Nanobody design against the CRISPR protein Cmr5

Target, the type III-B CRISPR protein Cmr5 from the Terrabacteria group: MKTKKAARAALTAAREAYLSDMQWLRDRYGIIPEPEPHLLKATLLSALAAVEHDDLPSLQQAVQGFDSLHRDILARITWELLEQSKRSLKGLRESDPELFEDKLKLWNKASWAFTTARFRKTMAKYREAIQTVTKV

Starting nanobody: QVQLVESGGGLVQAGGSLRLSCVVSGSIPSTFIMGWYRQAPGKQRELVAAITGSGFPNYVDSVKGRFTISKDNAKKTVYLQMNSLKPEDTADYFCNLNTGIRASDTVWGQGTQVTVSS

The predicted pose of the binder on its target:
Amino acid sequence: MKTKKAARAALTAAREAYLSDMQWLRDRYGIIPEPEPHLLKATLLSALAAVEHDDLPSLQQAVQGFDSLHRDILARITWELLEQSKRSLKGLRESDPELFEDKLKLWNKASWAFTTARFRKTMAKYREAIQTVTKV
Amino acid sequence: QVQLVESGGGLVQAGGSLRLSCVVSGSIPSTFIMGWYRQAPGKQRELVAAITGSGFPNYVDSVKGRFTISKDNAKKTVYLQMNSLKPEDTADYFCNLNTGIRASDTVWGQGTQVTVSS
Repeated sequence: MKTKKAARAALTAAREAYLSDMQWLRDRYGIIPEPEPHLLKATLLSALAAVEHDDLPSLQQAVQGFDSLHRDILARITWELLEQSKRSLKGLRESDPELFEDKLKLWNKASWAFTTARFRKTMAKYREAIQTVTKV
Repeated sequence: QVQLVESGGGLVQAGGSLRLSCVVSGSIPSTFIMGWYRQAPGKQRELVAAITGSGFPNYVDSVKGRFTISKDNAKKTVYLQMNSLKPEDTADYFCNLNTGIRASDTVWGQGTQVTVSS
């Protein structure tokens, strides 16, 4: 449904989902996300426009703004964790081959979830990737 | 400065095989993911397979057991061996390299057409 009422509900839901995942990252992993400044600014401006105009186009734009900001942060954190965890595997093949294989399987599983999330644009797959790669 | 050049597409009868190649030019960082994607007429581009720098392959369910992604580090080439081809595999196939999340960290090839006739 593409009504103003539905768009207002979607905006509330998008903002709440974003904030919930930011809290989850902080509480579960000690990660304090830093939004990309230009994307944050664009999102905040679109949210202000939605409050001022309260019309279907402005509300829809604000929803898209929060969704984009949310995906960008999850994608960036996932990639940073993939890089960090891959570096931690250096030398492990020689010192502990069994542990190395176990951790490499986790890394590859997280990498696949990230790849899937990036092109399907799904928050759940990014969360799966983060949960998996933090076990590496 | 990284470029991807695909080759190996063509016309093949159902049940046949094709081998796609993707040659990488330029420097690649230590952490990367390469993949094959396809886009049929009127459809959105979809992921087919991916391979990590360590050589670990992954596939979508619709191609498992039929397609094999592999790489040759010395030639800086990623392959997609496509066996038991079906008409629904008809698409433009694109190679992709991800070295980060920014638009500039994603490189696409120009594509190679695969047409599977019944």

The site was a helical face of the target displaying Trp79, Trp107, Trp112, Phe114 and Phe119 alongside the polar Asn108 and Arg118. All three CDR loops and part of the nanobody framework met it. Residues are numbered sequentially along each chain, without an antibody scheme. However plausible they seem, all structures and binding effects here were computed, not measured.

Trial 1. N98Q lengthened CDR3 Asn98, which only grazed the target's Trp79 and Arg118. The variant was predicted to bind more tightly and was kept. Gln98 hydrogen-bonded to Arg118, probably thanks to its longer reach, and binder Glu46 met target Phe119, although binder Ser30, Gly100 and Thr106 lost hydrogen bonds.

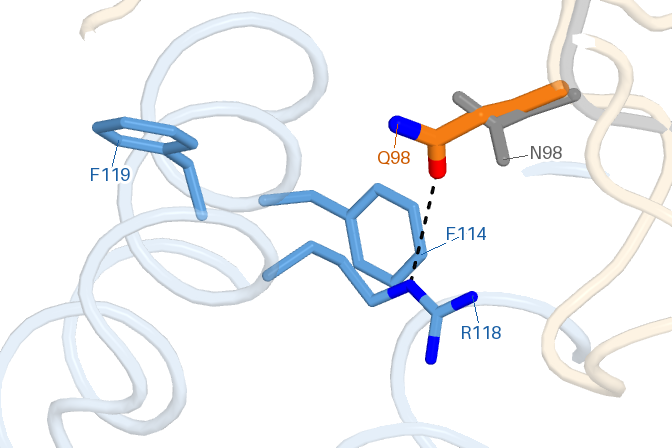
N98Q beside target Phe114, Arg118 and Phe119, with the old side chain gray, the new one orange and target residues blue. Throughout, dashed lines are the polar contacts of just the one model drawn; some don't hold up in repeat predictions, and the text doesn't count them.

Trial 2. Q98W replaced the glutamine bonded to target Arg118 with tryptophan. This was a far poorer predicted binder than the best design so far. No reliable binding arrangement emerged, suggesting that the position could not accommodate so large a ring.

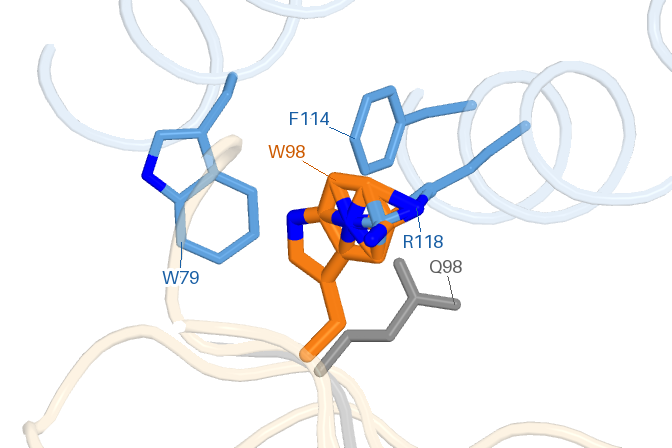
Q98W with target Trp79, Phe114 and Arg118.

Trial 3. I101P changed CDR3 Ile101, which lay against target Ala75, Arg76, Trp79, Phe114 and Arg118 and made a backbone hydrogen bond to Arg118. The result was expected to be a stronger binder and became the best design so far. Proline retained only Ala75, Arg76 and Trp79, but binder Gln98 now rested on Arg118 and Thr106 bonded to it again. A stiffer loop may have positioned these neighbors better.

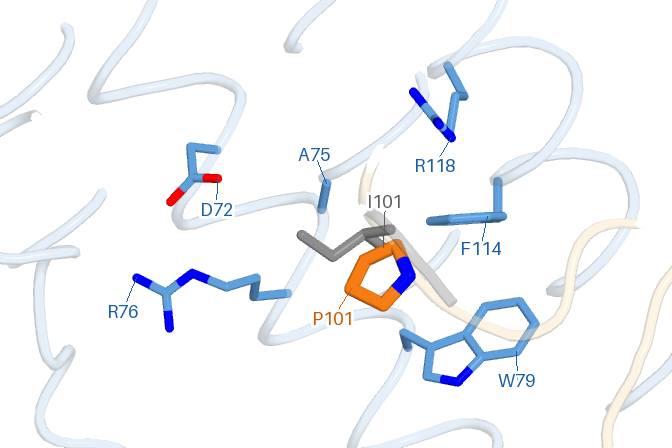
I101P among target Ala75, Arg76, Trp79, Phe114 and Arg118.

Trial 4. P29S altered CDR1 Pro29, which had no consistent target contact. The variant was predicted to bind much more weakly. Serine made no lasting contact either, and binder Val60 left target Trp112. The contacts hardly explained the drop; proline may have held CDR1 in shape.

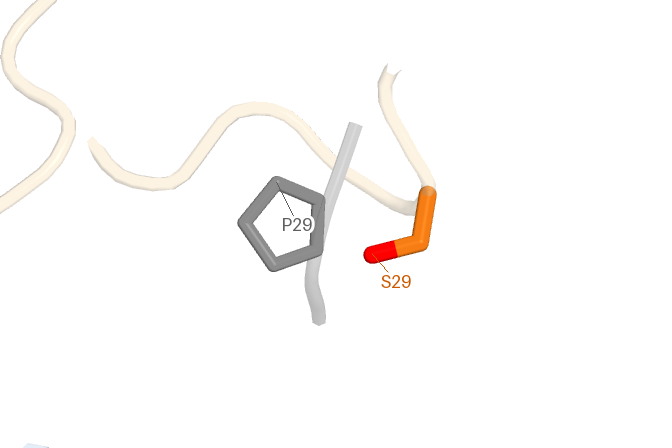
P29S, with no target residue close enough to draw.

Trial 5. R102Y replaced CDR3 Arg102, which sat near the similarly charged target Arg76 and bonded to Arg118 through its backbone. Predicted binding was essentially unchanged, so arginine stayed. Tyrosine leaned on Arg76 and hydrogen-bonded to it, but losing the backbone bond may have offset that gain.

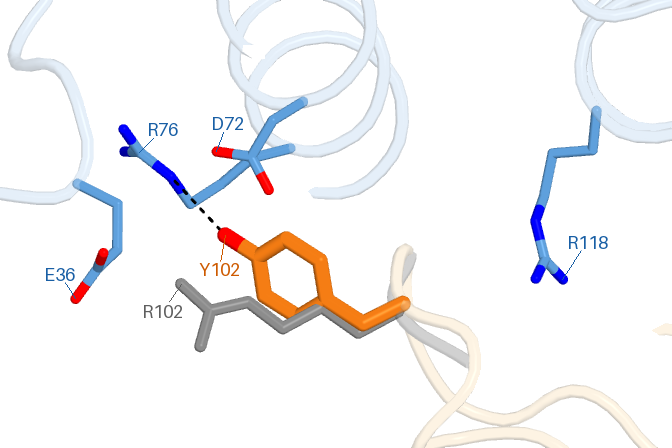
R102Y near target Asp72, Arg76 and Arg118.

Trial 6. S30R put arginine at CDR1 Ser30, which brushed target Lys86. It was an equally good predicted binder and was not adopted. Arg30 approached the positive Lys90 of the target and found no favorable partner.

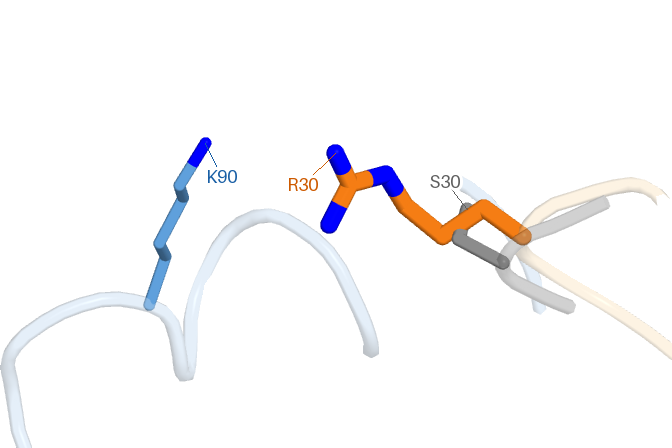
S30R beside target Lys90.

Trial 7. S30W/F56R changed the same serine along with CDR2 Phe56, which rested on target Asn108. The pair was expected to be a much weaker binder, and the model could not place it with confidence. Bulk at 30 or exchanging the ring at 56 for a positive charge could have been responsible.

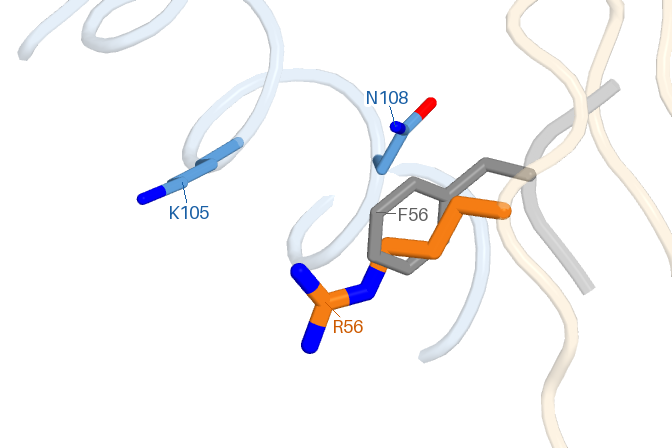
F56R near target Lys105 and Asn108.

Trial 8. G100I added a branched side chain at CDR3 Gly100, which lightly touched target Trp79 and Arg118. The design was predicted to bind far more weakly. It had no dependable docked structure, perhaps because the loop needed glycine's small size or backbone freedom.

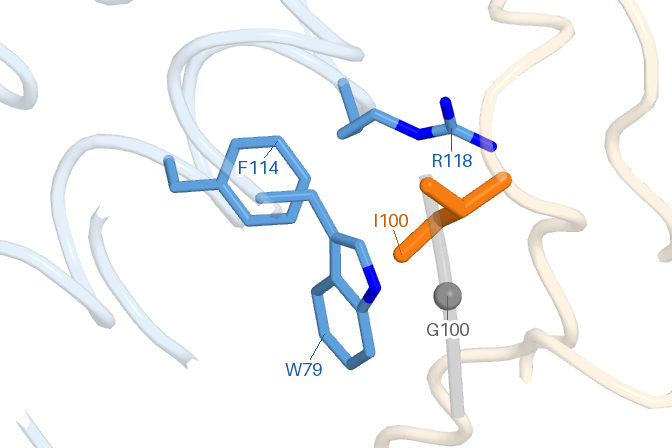
G100I with target Trp79, Phe114 and Arg118.

Trial 9. S54T/A103P/T106Q changed CDR2 Ser54, which lay on target Leu104, and CDR3 Ala103 and Thr106, which respectively grazed and hydrogen-bonded to Arg118. Together they made a better predicted binder, and all three were carried forward. Thr54 kept Leu104 and added a hydrogen bond to target Asn108, while Pro103 and Gln106 only skimmed Arg118 and Gln98 stopped packing against it. The new bond or a firmer CDR3 may have helped, but no change was isolated.

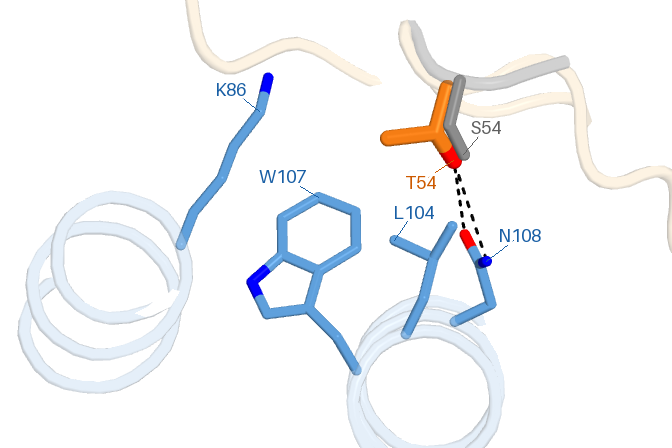
S54T near target Leu104, Trp107 and Asn108.

Trial 10. S30R/I33T/T52S changed Ser30, now backbone-bonded to target Lys86; CDR1 Ile33, against Trp79 and Ser111; and CDR2 Thr52, against Trp107 and bonded to Asn108. This variant was expected to be a weaker binder. Arg30 again neared Lys90, Thr33 left Trp79, and Ser52 kept its bond but left Trp107, which binder Thr54 picked up. Since S30R alone had been neutral earlier, reduced nonpolar cover of the tryptophans was the likelier cause.

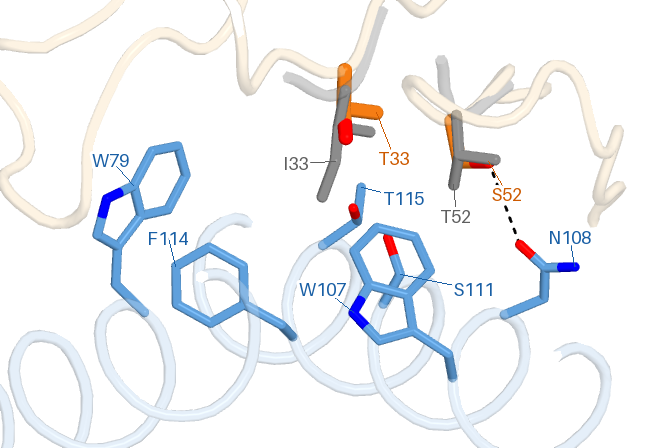
T52S and I33T near target Trp79, Trp107, Asn108 and Ser111.

Trial 11. N58I/Y59H/P103A changed CDR2 Asn58 and Tyr59, which respectively lay on and grazed target Trp112, and CDR3 Pro103, at the edge of Arg118. A far poorer predicted binder resulted. Ile58 stayed on Trp112, His59 lost steady contact and Ala103 still skimmed Arg118. Binder Leu47 left target Thr115 and Gln98 left Trp79 and Phe114, but hydrogen bonds formed elsewhere, so the contacts gave no clear explanation.

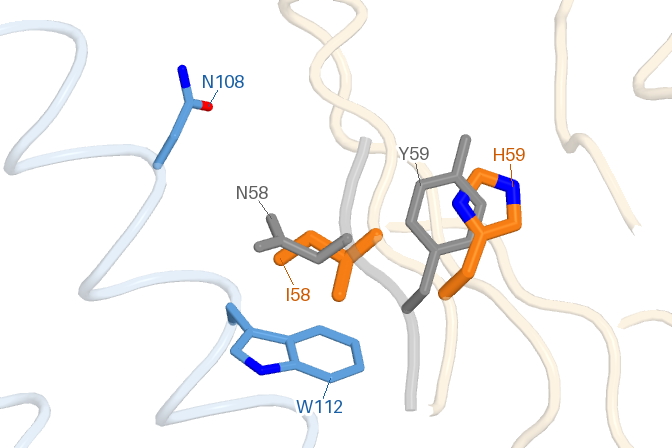
N58I and Y59H beside target Asn108 and Trp112.

Trial 12. G100A added just a methyl group to binder Gly100, then in light contact with target Trp79, Phe114 and Arg118. The variant was predicted to bind much more weakly. Alanine grazed only Trp79, and binder Ile33 lost target Ser111. Sensitivity to so small a group suggested a very tight fit or a backbone shape peculiar to glycine.

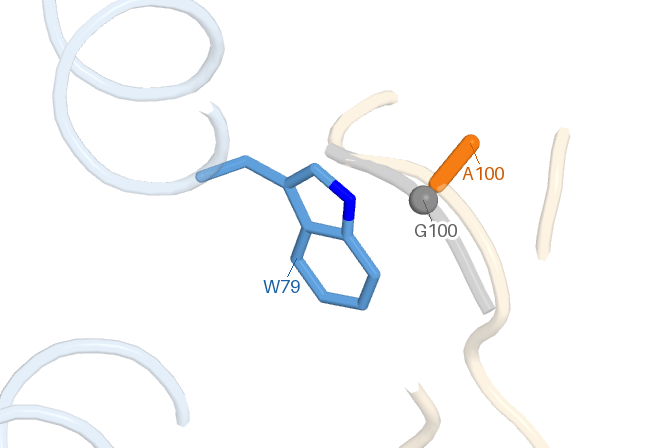
G100A beside target Trp79.

Trial 13. F56Y/P101Y/R102W changed Phe56, on target Asn108; Pro101, on Ala75, Arg76 and Trp79; and Arg102, near Arg76 and now salt-bridged to Asp72. The combination was expected to be a far weaker binder. Both tyrosines kept their predecessors' contacts, but Trp102 traded the salt bridge for a backbone bond to Arg118, and binder Gln98 left Trp79 and Phe114. Losing the charge pair or proline's rigidity may have mattered.

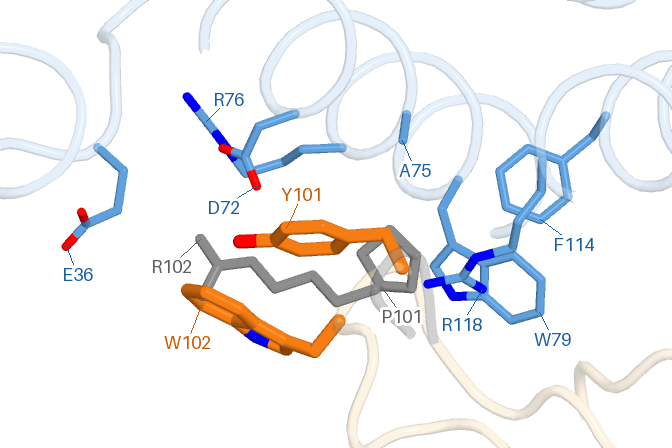
P101Y and R102W near target Asp72, Arg76, Trp79 and Arg118.

Trial 14. T99S trimmed CDR3 Thr99, which made slight contact with target Trp79. It was predicted to bind about as tightly, and threonine was retained. Serine touched Trp79 just as lightly, so the methyl group apparently contributed little.

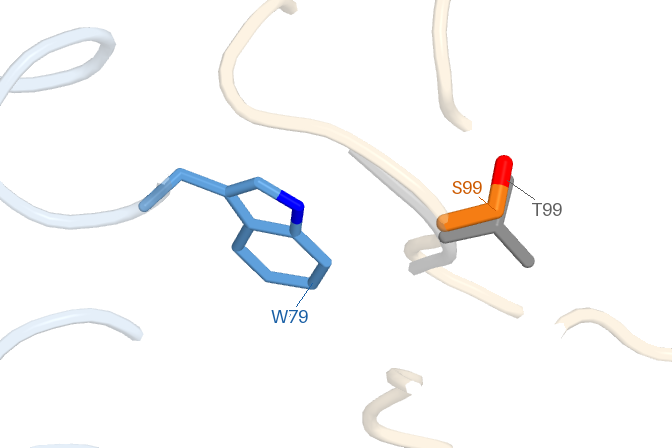
T99S beside target Trp79.

Trial 15. T31R/T99F/G100V enlarged CDR1 Thr31, which rested on target Trp79 and Glu83, together with Thr99 and Gly100, both at the fringe of Trp79. This was a much poorer predicted binder, with no trustworthy model of the complex. Losing Gly100 could have sufficed, given the earlier trials, leaving the other two changes hard to judge.

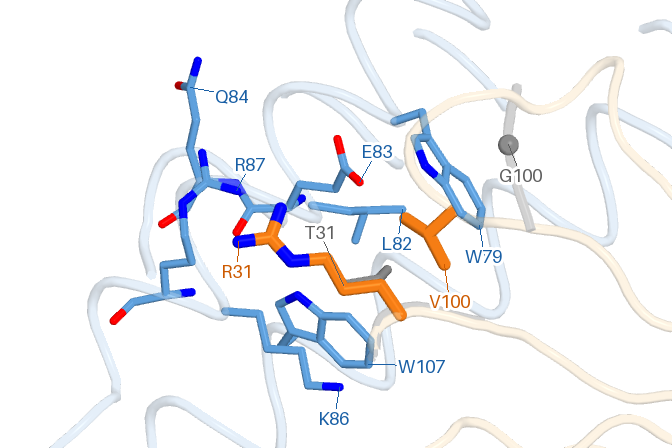
T31R and G100V overlaid on the earlier design's pose, near target Trp79, Glu83, Lys86 and Trp107.

Trial 16. G100F placed an aromatic ring at binder Gly100, beside target Trp79, Phe114 and Arg118. The design was expected to be a much weaker binder. No convincing bound arrangement appeared; despite the aromatic neighbors, the position again seemed unable to take a side chain.

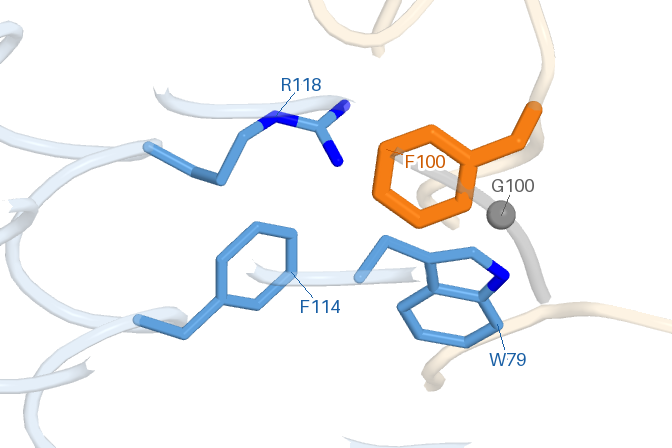
G100F with target Trp79, Phe114 and Arg118.

Trial 17. T54R/F56Y changed CDR2 Thr54, which lay on target Leu104 and bonded to Asn108, and Phe56, which rested on Asn108. The pair was predicted to bind more tightly and was kept. Tyr56 hydrogen-bonded to target Glu101 and covered Leu104 and Asn108. Arg54 stayed on Leu104 but gave up the Asn108 bond and approached the positive Lys86 and Arg93. Binder Gln98 moved from Trp79 and Phe114 to bond with Thr115 and lie against Arg118. The tyrosine hydroxyl was a plausible contributor, though it was never tested alone and had not made that bond in trial 13.

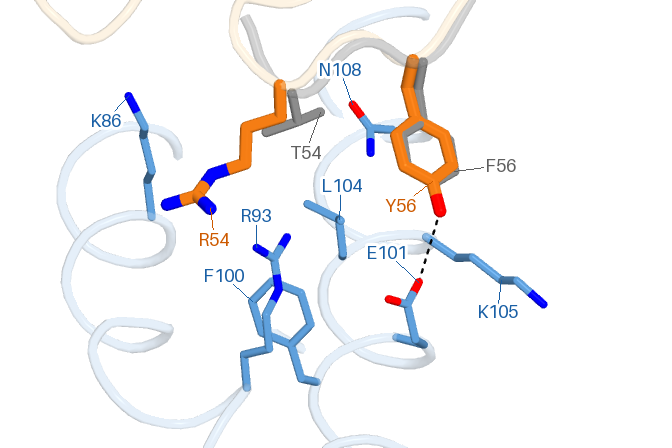
T54R and F56Y near target Lys86, Arg93, Glu101, Leu104 and Asn108.

The best design overall came from trial 17. It carried S54R/F56Y/N98Q/I101P/A103P/T106Q relative to the start and was a far better predicted binder, with a confidently modelled interface.

Final nanobody: QVQLVESGGGLVQAGGSLRLSCVVSGSIPSTFIMGWYRQAPGKQRELVAAITGRGYPNYVDSVKGRFTISKDNAKKTVYLQMNSLKPEDTADYFCNLQTGPRPSDQVWGQGTQVTVSS

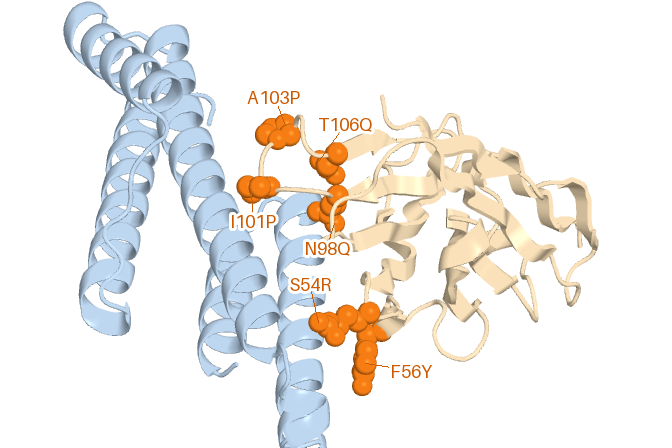
The final complex, with the target pale blue, the binder pale orange and side chains differing from the start as orange spheres.

The predictions favored a compact CDR3 around target Trp79 and Arg118. Binder Gln98 supplied an amide for Arg118 and Thr115, Pro101 covered Ala75, Arg76 and Trp79, and the backbone of residues 100 to 102 bonded to Arg118. Position 100 needed glycine in every test.

The target's exposed rings appeared to want nonpolar cover: binder Thr31 and Ile33 on Trp79, Thr52 on Trp107, Leu47, Ala50 and Val60 on Trp112, and Tyr37 and Leu47 on Phe119. In CDR2, the preferred design paired binder Thr52 with Asn108 and Tyr56 with Glu101, while Arg54 and Tyr56 covered Leu104, although the arginine's own value was unresolved.

The predictions argued against replacing binder Gly100, putting tryptophan at 98, swapping Pro29 for serine and, less certainly, shrinking residues 33 and 52 together. Arginine at 30, serine at 99 and tyrosine at 102 were each tolerated but brought no predicted gain.